Designing an antibody against the POTRA domain of TP_0326

The target is a POTRA domain of the putative outer membrane protein assembly factor TP_0326 from Treponema pallidum: KPISAISFEGLEYIARGQLDTIFSQYKGQKWTYELYLEILQKVYDLEYFSEVSPKAVPTDPEYQYVMLQFTVKER

The starting antibody Fv follows, its heavy (H:) and light (L:) chains each numbered sequentially, while target residues take no prefix: VH: EVQLQESGAELVRPGTSVKMSCKAAGYTFKRLLYGWVKQRPGHGLEWIGDILNGNIYKNYNEKFKGKATLTADTSSSTAYMQLSSLTSEDSALYYCARLEVEGGKLRRYWGQGTLVTVSA VL: DIVMTQSPASLSASVGETVTITCRASENIDDDLTWYQQKQGKSPQLLVYNADNLAEGVPSRFSGSGSGTQFSLKINSLQPEDFGSYYCQHLSMNIFTFGTGTKLEIK

Predicted starting complex, target first:
Amino acid sequence: KPISAISFEGLEYIARGQLDTIFSQYKGQKWTYELYLEILQKVYDLEYFSEVSPKAVPTDPEYQYVMLQFTVKER
Amino acid sequence: EVQLQESGAELVRPGTSVKMSCKAAGYTFKRLLYGWVKQRPGHGLEWIGDILNGNIYKNYNEKFKGKATLTADTSSSTAYMQLSSLTSEDSALYYCARLEVEGGKLRRYWGQGTLVTVSA
Amino acid sequence: DIVMTQSPASLSASVGETVTITCRASENIDDDLTWYQQKQGKSPQLLVYNADNLAEGVPSRFSGSGSGTQFSLKINSLQPEDFGSYYCQHLSMNIFTFGTGTKLEIK
């Protein structure tokens, strides 16, 4: 299944657009564990967050796409 | 080049707790993802959970919530798993594994296993 | 929860034979299926990732196939070092869902 979006919940001071710029490259790519772990590692490497909780969410009634949602706490 | 060193075998009594360790040797430990796996004789492999270095990310198999507690110490590059309220069902070989992606390729590094024996 | 079921649970074969081990997922997992080999007293060793990609250093006599809910590991021309246990695993969101296992024994 391709990734439809990477979203962040819990942002306070970090601009959504800044994160969109960083993670837009993954939109449309096939969901794999390797890709998921790569994205998680990139989120970690930003050092913006004290907590990160990923969740895969279907975005369409036919389950053809996956949204990767990170619930975060800023540091 | 990364080596995983698990703590030694444990012989413990029912109702107690045990804490085992998994240390990554090598260079930087900034983004170490540690997974834990249980293996009992005559049974397969069971995933317990995983933890990202720095304690900012933990994910548990629902079956092991309340039984296992994962922590990590970034300064010593050591992940820990504590098992509580031990019963004979907890007697098993426990593996730690380190997961990482580099160049789009997943690498897996396994420890040698920590044998836990719960004896009445 | 996704359940991974392997068959057969055990298999006896002779050196030089070709064997096939199967893994069934309770729901569609696309090609997110990994195969491990575990020899007695050793940690699991990666054989195949993403259903049909051989891990580095794995002999070409091993091959993986399948997608969706049905997967196979084929071992051509068995060698003495191939005997042991084989596990399939589904990898999603750092979840290690393992199959029930297949023990491959020398006949």

Every structure and outcome here is a computed prediction, with nothing measured in a lab.

What happens when the first trial combines H:V101S, L:M93S and L:N94E? H:V101 touches E34 and L37 and hydrogen-bonds through its backbone to Q41. L:M93 nestles among W31, Y36, P54, K55, A56 and L68, while L:N94 has no steady partner.

Prediction: The combination is harmful, so the starting design remains the running best. The antibody can no longer be placed reliably. Trading two hydrophobic side chains for serines may cost packing, but no single swap can be blamed.

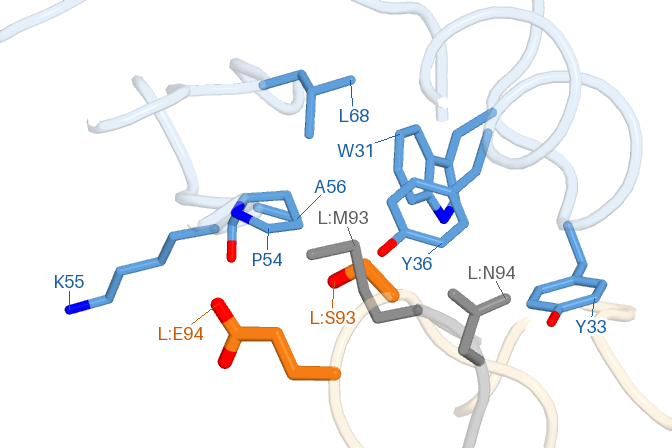
L:M93S and L:N94E near W31, Y36 and P54, with old side chains gray, new ones orange and target residues blue. In every panel, a dashed line is a polar contact in that particular model; the description keeps to bonds found in a majority of the models.

Does H:L106I matter, given that this CDR-H3 leucine rests on Y33 and E34?

Prediction: This swap is harmful and is dropped. The binding pose becomes uncertain. Isoleucine is similarly hydrophobic but branches nearer the backbone, so shape probably counts here.

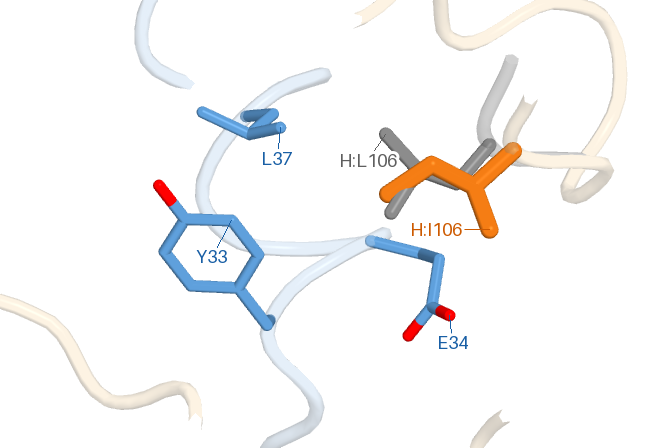
H:L106I beside Y33, E34 and L37.

What about L:N94R alone, at a CDR-L3 position with no lasting target contact?

Prediction: Arginine is harmful, and asparagine stays. The new side chain finds no steady partner either, while H:V101 loses touch with E34. The local contacts do not explain the result.

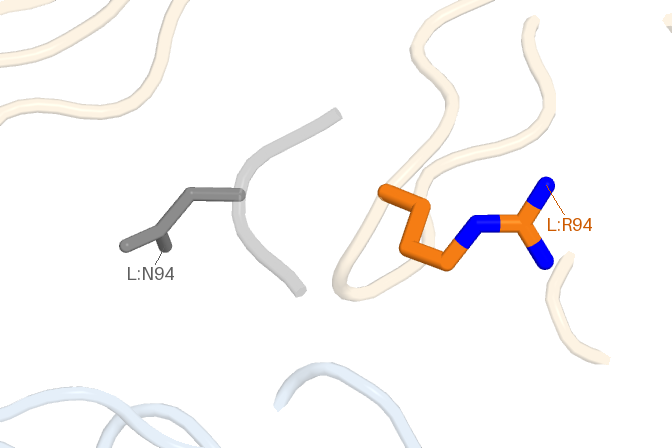
L:N94R, with the old binder laid onto the new pose.

How does H:L106K fare, putting a positive charge where leucine meets Y33 and E34?

Prediction: It is harmful, and the running best stands. No dependable pose emerges, despite the nearby acid. Together with the isoleucine trial, this suggests that the site prefers leucine's particular shape.

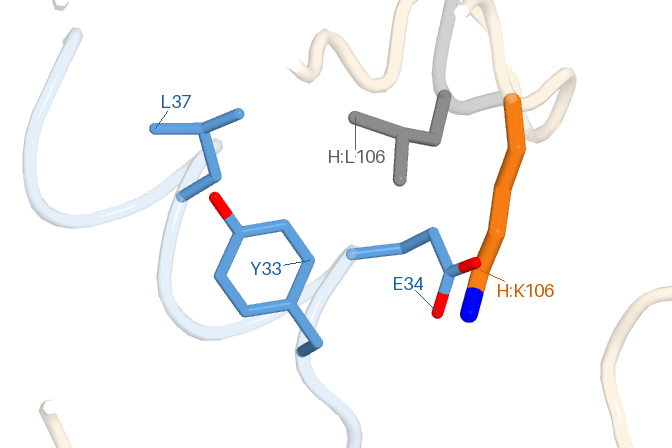
H:L106K laid onto the earlier pose, near Y33, E34 and L37.

What follows from H:R31F, H:V101A and L:D32F together? In CDR-H1, H:R31 lies against Q41, Y44 and D45, forming a salt bridge with the last. H:V101 contacts E34, L37 and Q41, and L:D32 in CDR-L1 only grazes W31, T32 and Y33.

Prediction: The trio is helpful and becomes the running best. H:F31 gives up the salt bridge and covers L40, Q41 and Y44, while L:F32 settles against W31, T32 and Y33. H:A101 keeps E34 and L37 without the Q41 bond. Elsewhere, L:Y49 gains E34 and H:L33 loses its packing with L37. Rings plausibly suit these partly aromatic patches better than charges do, though the swaps are not tested separately.

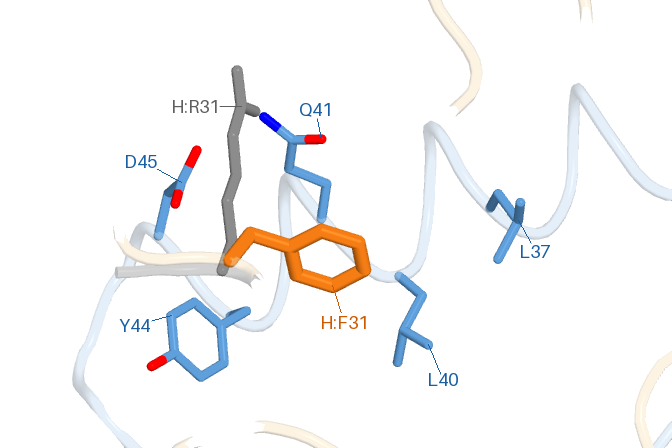
H:R31F among L40, Q41, Y44 and D45.

What does H:Y57G do in CDR-H2, where the tyrosine leans on P54?

Prediction: The swap is very harmful and is discarded. The complex has no trustworthy pose. Glycine removes the ring that covers the proline and may also loosen the loop.

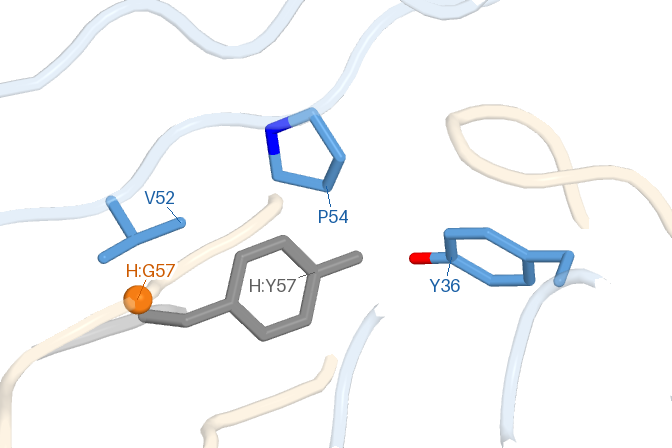
H:Y57G near Y36, V52 and P54.

And if H:I56P, H:G103D and L:N94T arrive together? H:I56 touches Y44 and S50 and shares a backbone-to-backbone hydrogen bond with V52. H:G103 has no regular contact, and L:N94 now bonds to the backbone of P54.

Prediction: This set is strongly harmful, and none of it is kept. Again the antibody cannot be placed with confidence. Proline lacks an amide hydrogen and restricts the backbone, so it could disrupt pairing with the target strand, but the other swaps may contribute.

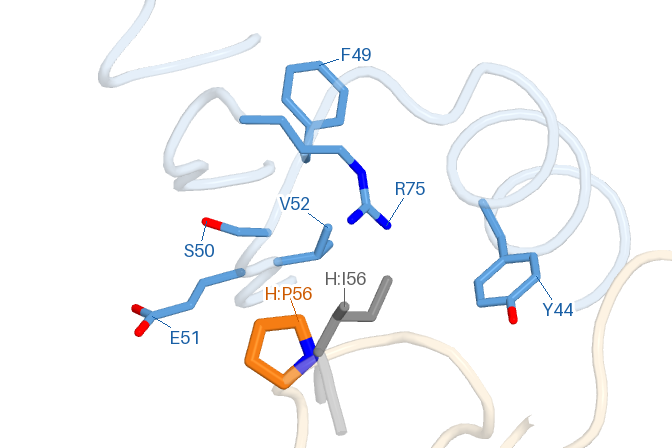
H:I56P laid onto the earlier pose, near Y44, S50 and V52.

Where do H:I56V, L:S92D and L:M93E lead? H:I56 holds Y44, S50 and V52, L:S92 brushes Y33, and L:M93 occupies the patch around W31, Y36, P54, K55, A56 and L68.

Prediction: Together they are helpful, and all three enter the running best. H:V56 preserves the backbone bond and packs against Y44, S50, E51 and V52. L:E93 retains Y36, K55 and A56 and adds a hydrogen bond to the A56 backbone. L:D92 still only brushes Y33, from which L:F96 eases away. A better fit along the target strand may explain the shared gain.

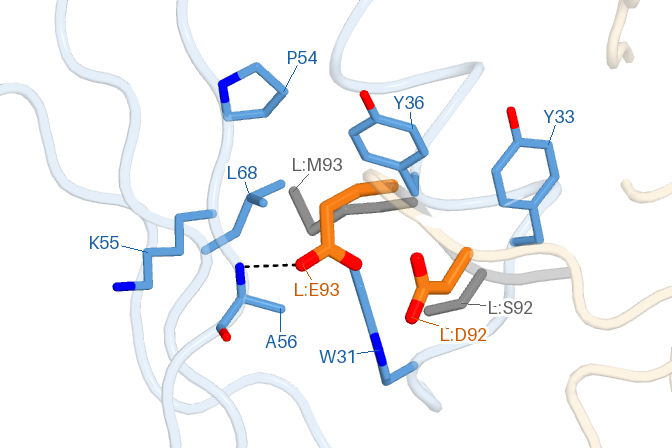
L:M93E and L:S92D near Y33, Y36, K55 and A56.

Does H:E100L change anything, where the CDR-H3 glutamate just reaches L37?

Prediction: It is harmless but brings no gain, so glutamate stays. Leucine also only skims L37, and L:N94 loses its bond to P54. The position seems too peripheral for added hydrophobicity to count.

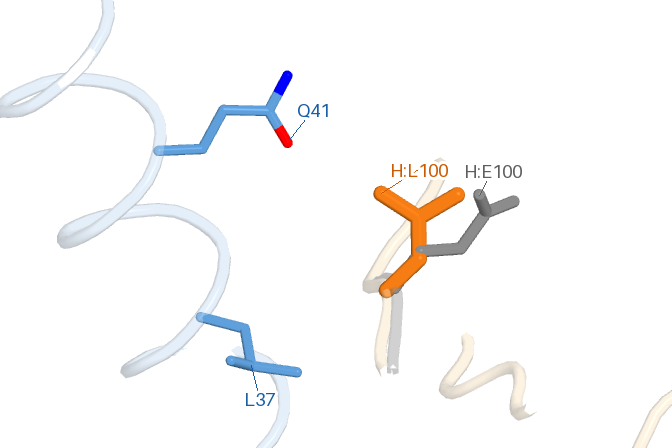
H:E100L beside L37 and Q41.

What of H:G104L, at a glycine whose backbone hydrogen-bonds to E38?

Prediction: The swap is harmless, leaving the running best unchanged. Leucine keeps that bond and adds packing with E34, L35 and E38, while the L:N94 bond to P54 disappears. Extra contact need not improve predicted binding.

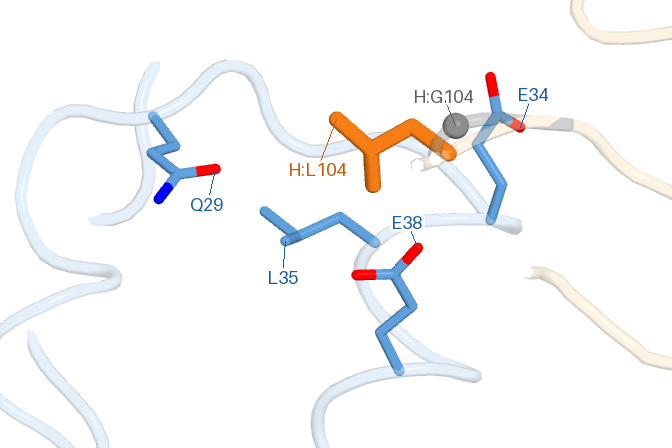
H:G104L beside Q29, E34, L35 and E38.

How about H:E102I, replacing an acid that lightly touches the target's E38?

Prediction: Isoleucine is harmless, with no real change, and is not adopted. It makes no consistent contact, which suggests that any repulsion between the two acids matters little.

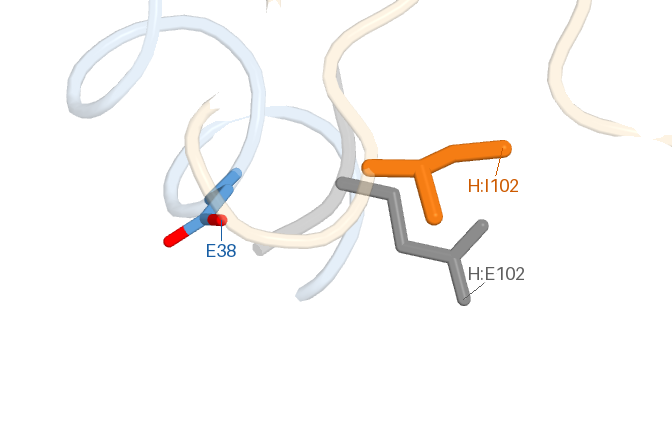
H:E102I near E38.

What comes of H:F31L, where the ring covers L40, Q41 and Y44?

Prediction: Leucine is harmful, so phenylalanine remains. It touches the same residues and adds a backbone hydrogen bond to Q41, and L:F96 returns to Y33. However, the bonds from H:N53 to Y44 and from L:N94 to P54 are lost. The broader ring may seat the neighbouring loops better.

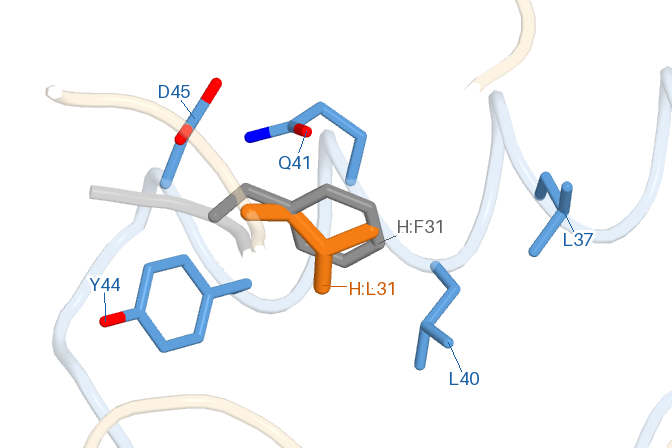
H:F31L among L40, Q41 and Y44.

What is the effect of L:F96H, at a CDR-L3 ring in marginal contact with Y33?

Prediction: This swap is helpful and joins the running best. Histidine touches Y33 just as faintly, and the L:N94 bond to P54 goes. A smaller, more polar ring may suit the spot, but the contacts offer no clear explanation.

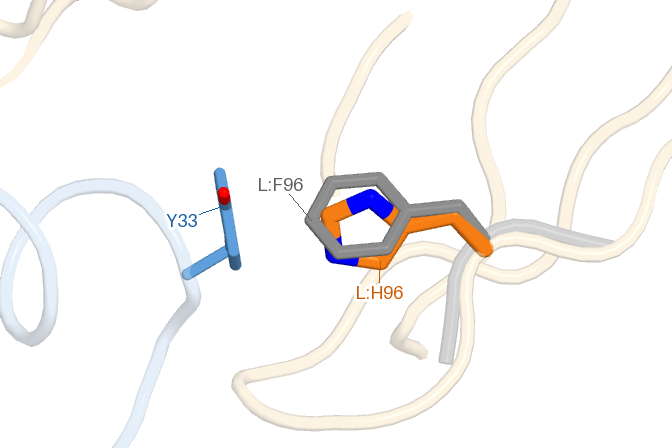
L:F96H beside Y33.

How does the design respond to H:L33F, H:L52Y and H:G104Y? H:L33 grazes Y33 and L37, H:L52 sits against L40 and Y44, and H:G104 now just brushes E34.

Prediction: The combination is very harmful and is set aside. H:F33 and H:Y52 reach the same partners as before. H:Y104 meets L35 and E38, hydrogen-bonding to Q29 and, through its backbone, to E38. Meanwhile, H:K30 loses its backbone bond to Y44. The added bulk may shift the heavy chain, though the responsible swap is unknown.

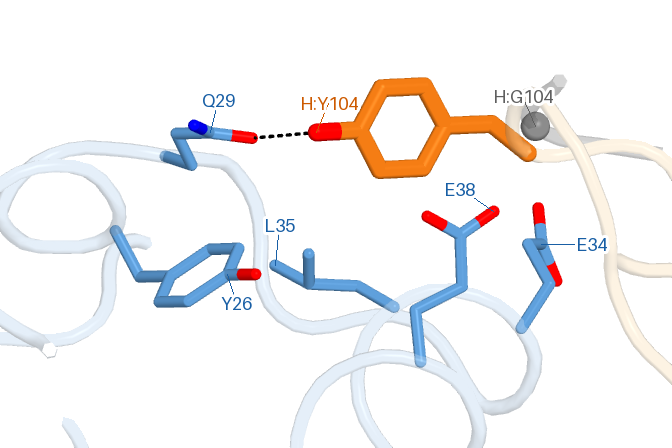
H:G104Y near Q29, E34, L35 and E38.

What do H:F31Y, L:N53L and L:D92E bring? H:F31 covers L40, Q41 and Y44, while L:N53 in CDR-L2 scarcely reaches E34 and L:D92 skims Y33.

Prediction: These swaps are harmful, and the running best holds. H:Y31 keeps only Q41, L:L53 has no steady partner, and L:E92 still skims Y33. L:N94 regains its P54 bond, but H:K30 loses a salt bridge with E47 and L:F32 loses Y33. Tyrosine's hydroxyl may fit poorly near L40, although this trial does not isolate it.

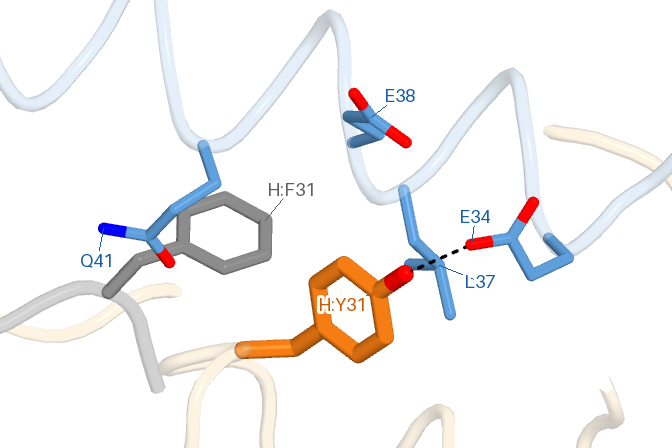
H:F31Y near L37, E38 and Q41, with the old binder laid onto the new pose.

The overall best carries H:R31F, H:I56V, H:V101A, L:D32F, L:S92D, L:M93E and L:F96H, and is predicted to be far better than the start, with a confidently modelled interface: VH: EVQLQESGAELVRPGTSVKMSCKAAGYTFKFLLYGWVKQRPGHGLEWIGDILNGNVYKNYNEKFKGKATLTADTSSSTAYMQLSSLTSEDSALYYCARLEAEGGKLRRYWGQGTLVTVSA VL: DIVMTQSPASLSASVGETVTITCRASENIDDFLTWYQQKQGKSPQLLVYNADNLAEGVPSRFSGSGSGTQFSLKINSLQPEDFGSYYCQHLDENIHTFGTGTKLEIK

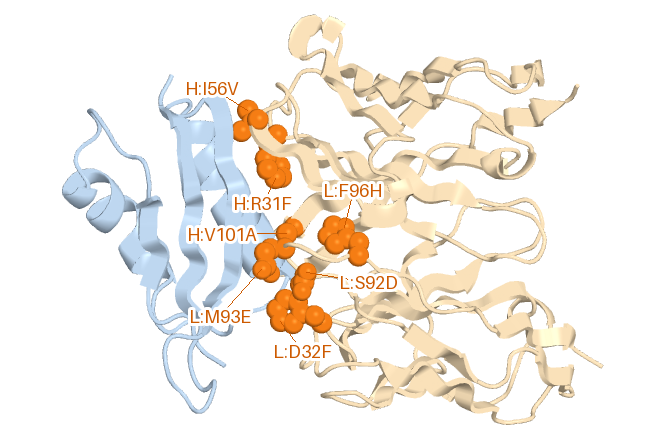
The final complex, with the target pale blue, the binder pale orange and changed side chains as orange spheres.

What, then, does this target want? Along its helix, the predictions favor fitted hydrophobic side chains: H:F31 and H:L52 against L40 and Y44, a small H:A101 at E34 and L37, and H:L99, H:L106, L:L91 and the aromatic L:F32 around Y33. Along its strand, they favor H:V56 pairing with the V52 backbone, the H:Y57 ring on P54, and L:E93 bonding to A56. Complementary charges join H:K30 to E47, L:D30 to K1 and L:D31 to K30, and histidine is preferred over phenylalanine at L:96. Several of these choices rest only on grouped swaps or modelled contacts.

The predictions argue against isoleucine or lysine at H:106, leucine at H:31, glycine at H:57 and arginine at L:94, and less directly against proline at H:56, tyrosine at H:31 or simultaneous rings at H:33, H:52 and H:104. Aliphatic swaps at H:100, H:102 and H:104 bring no predicted benefit.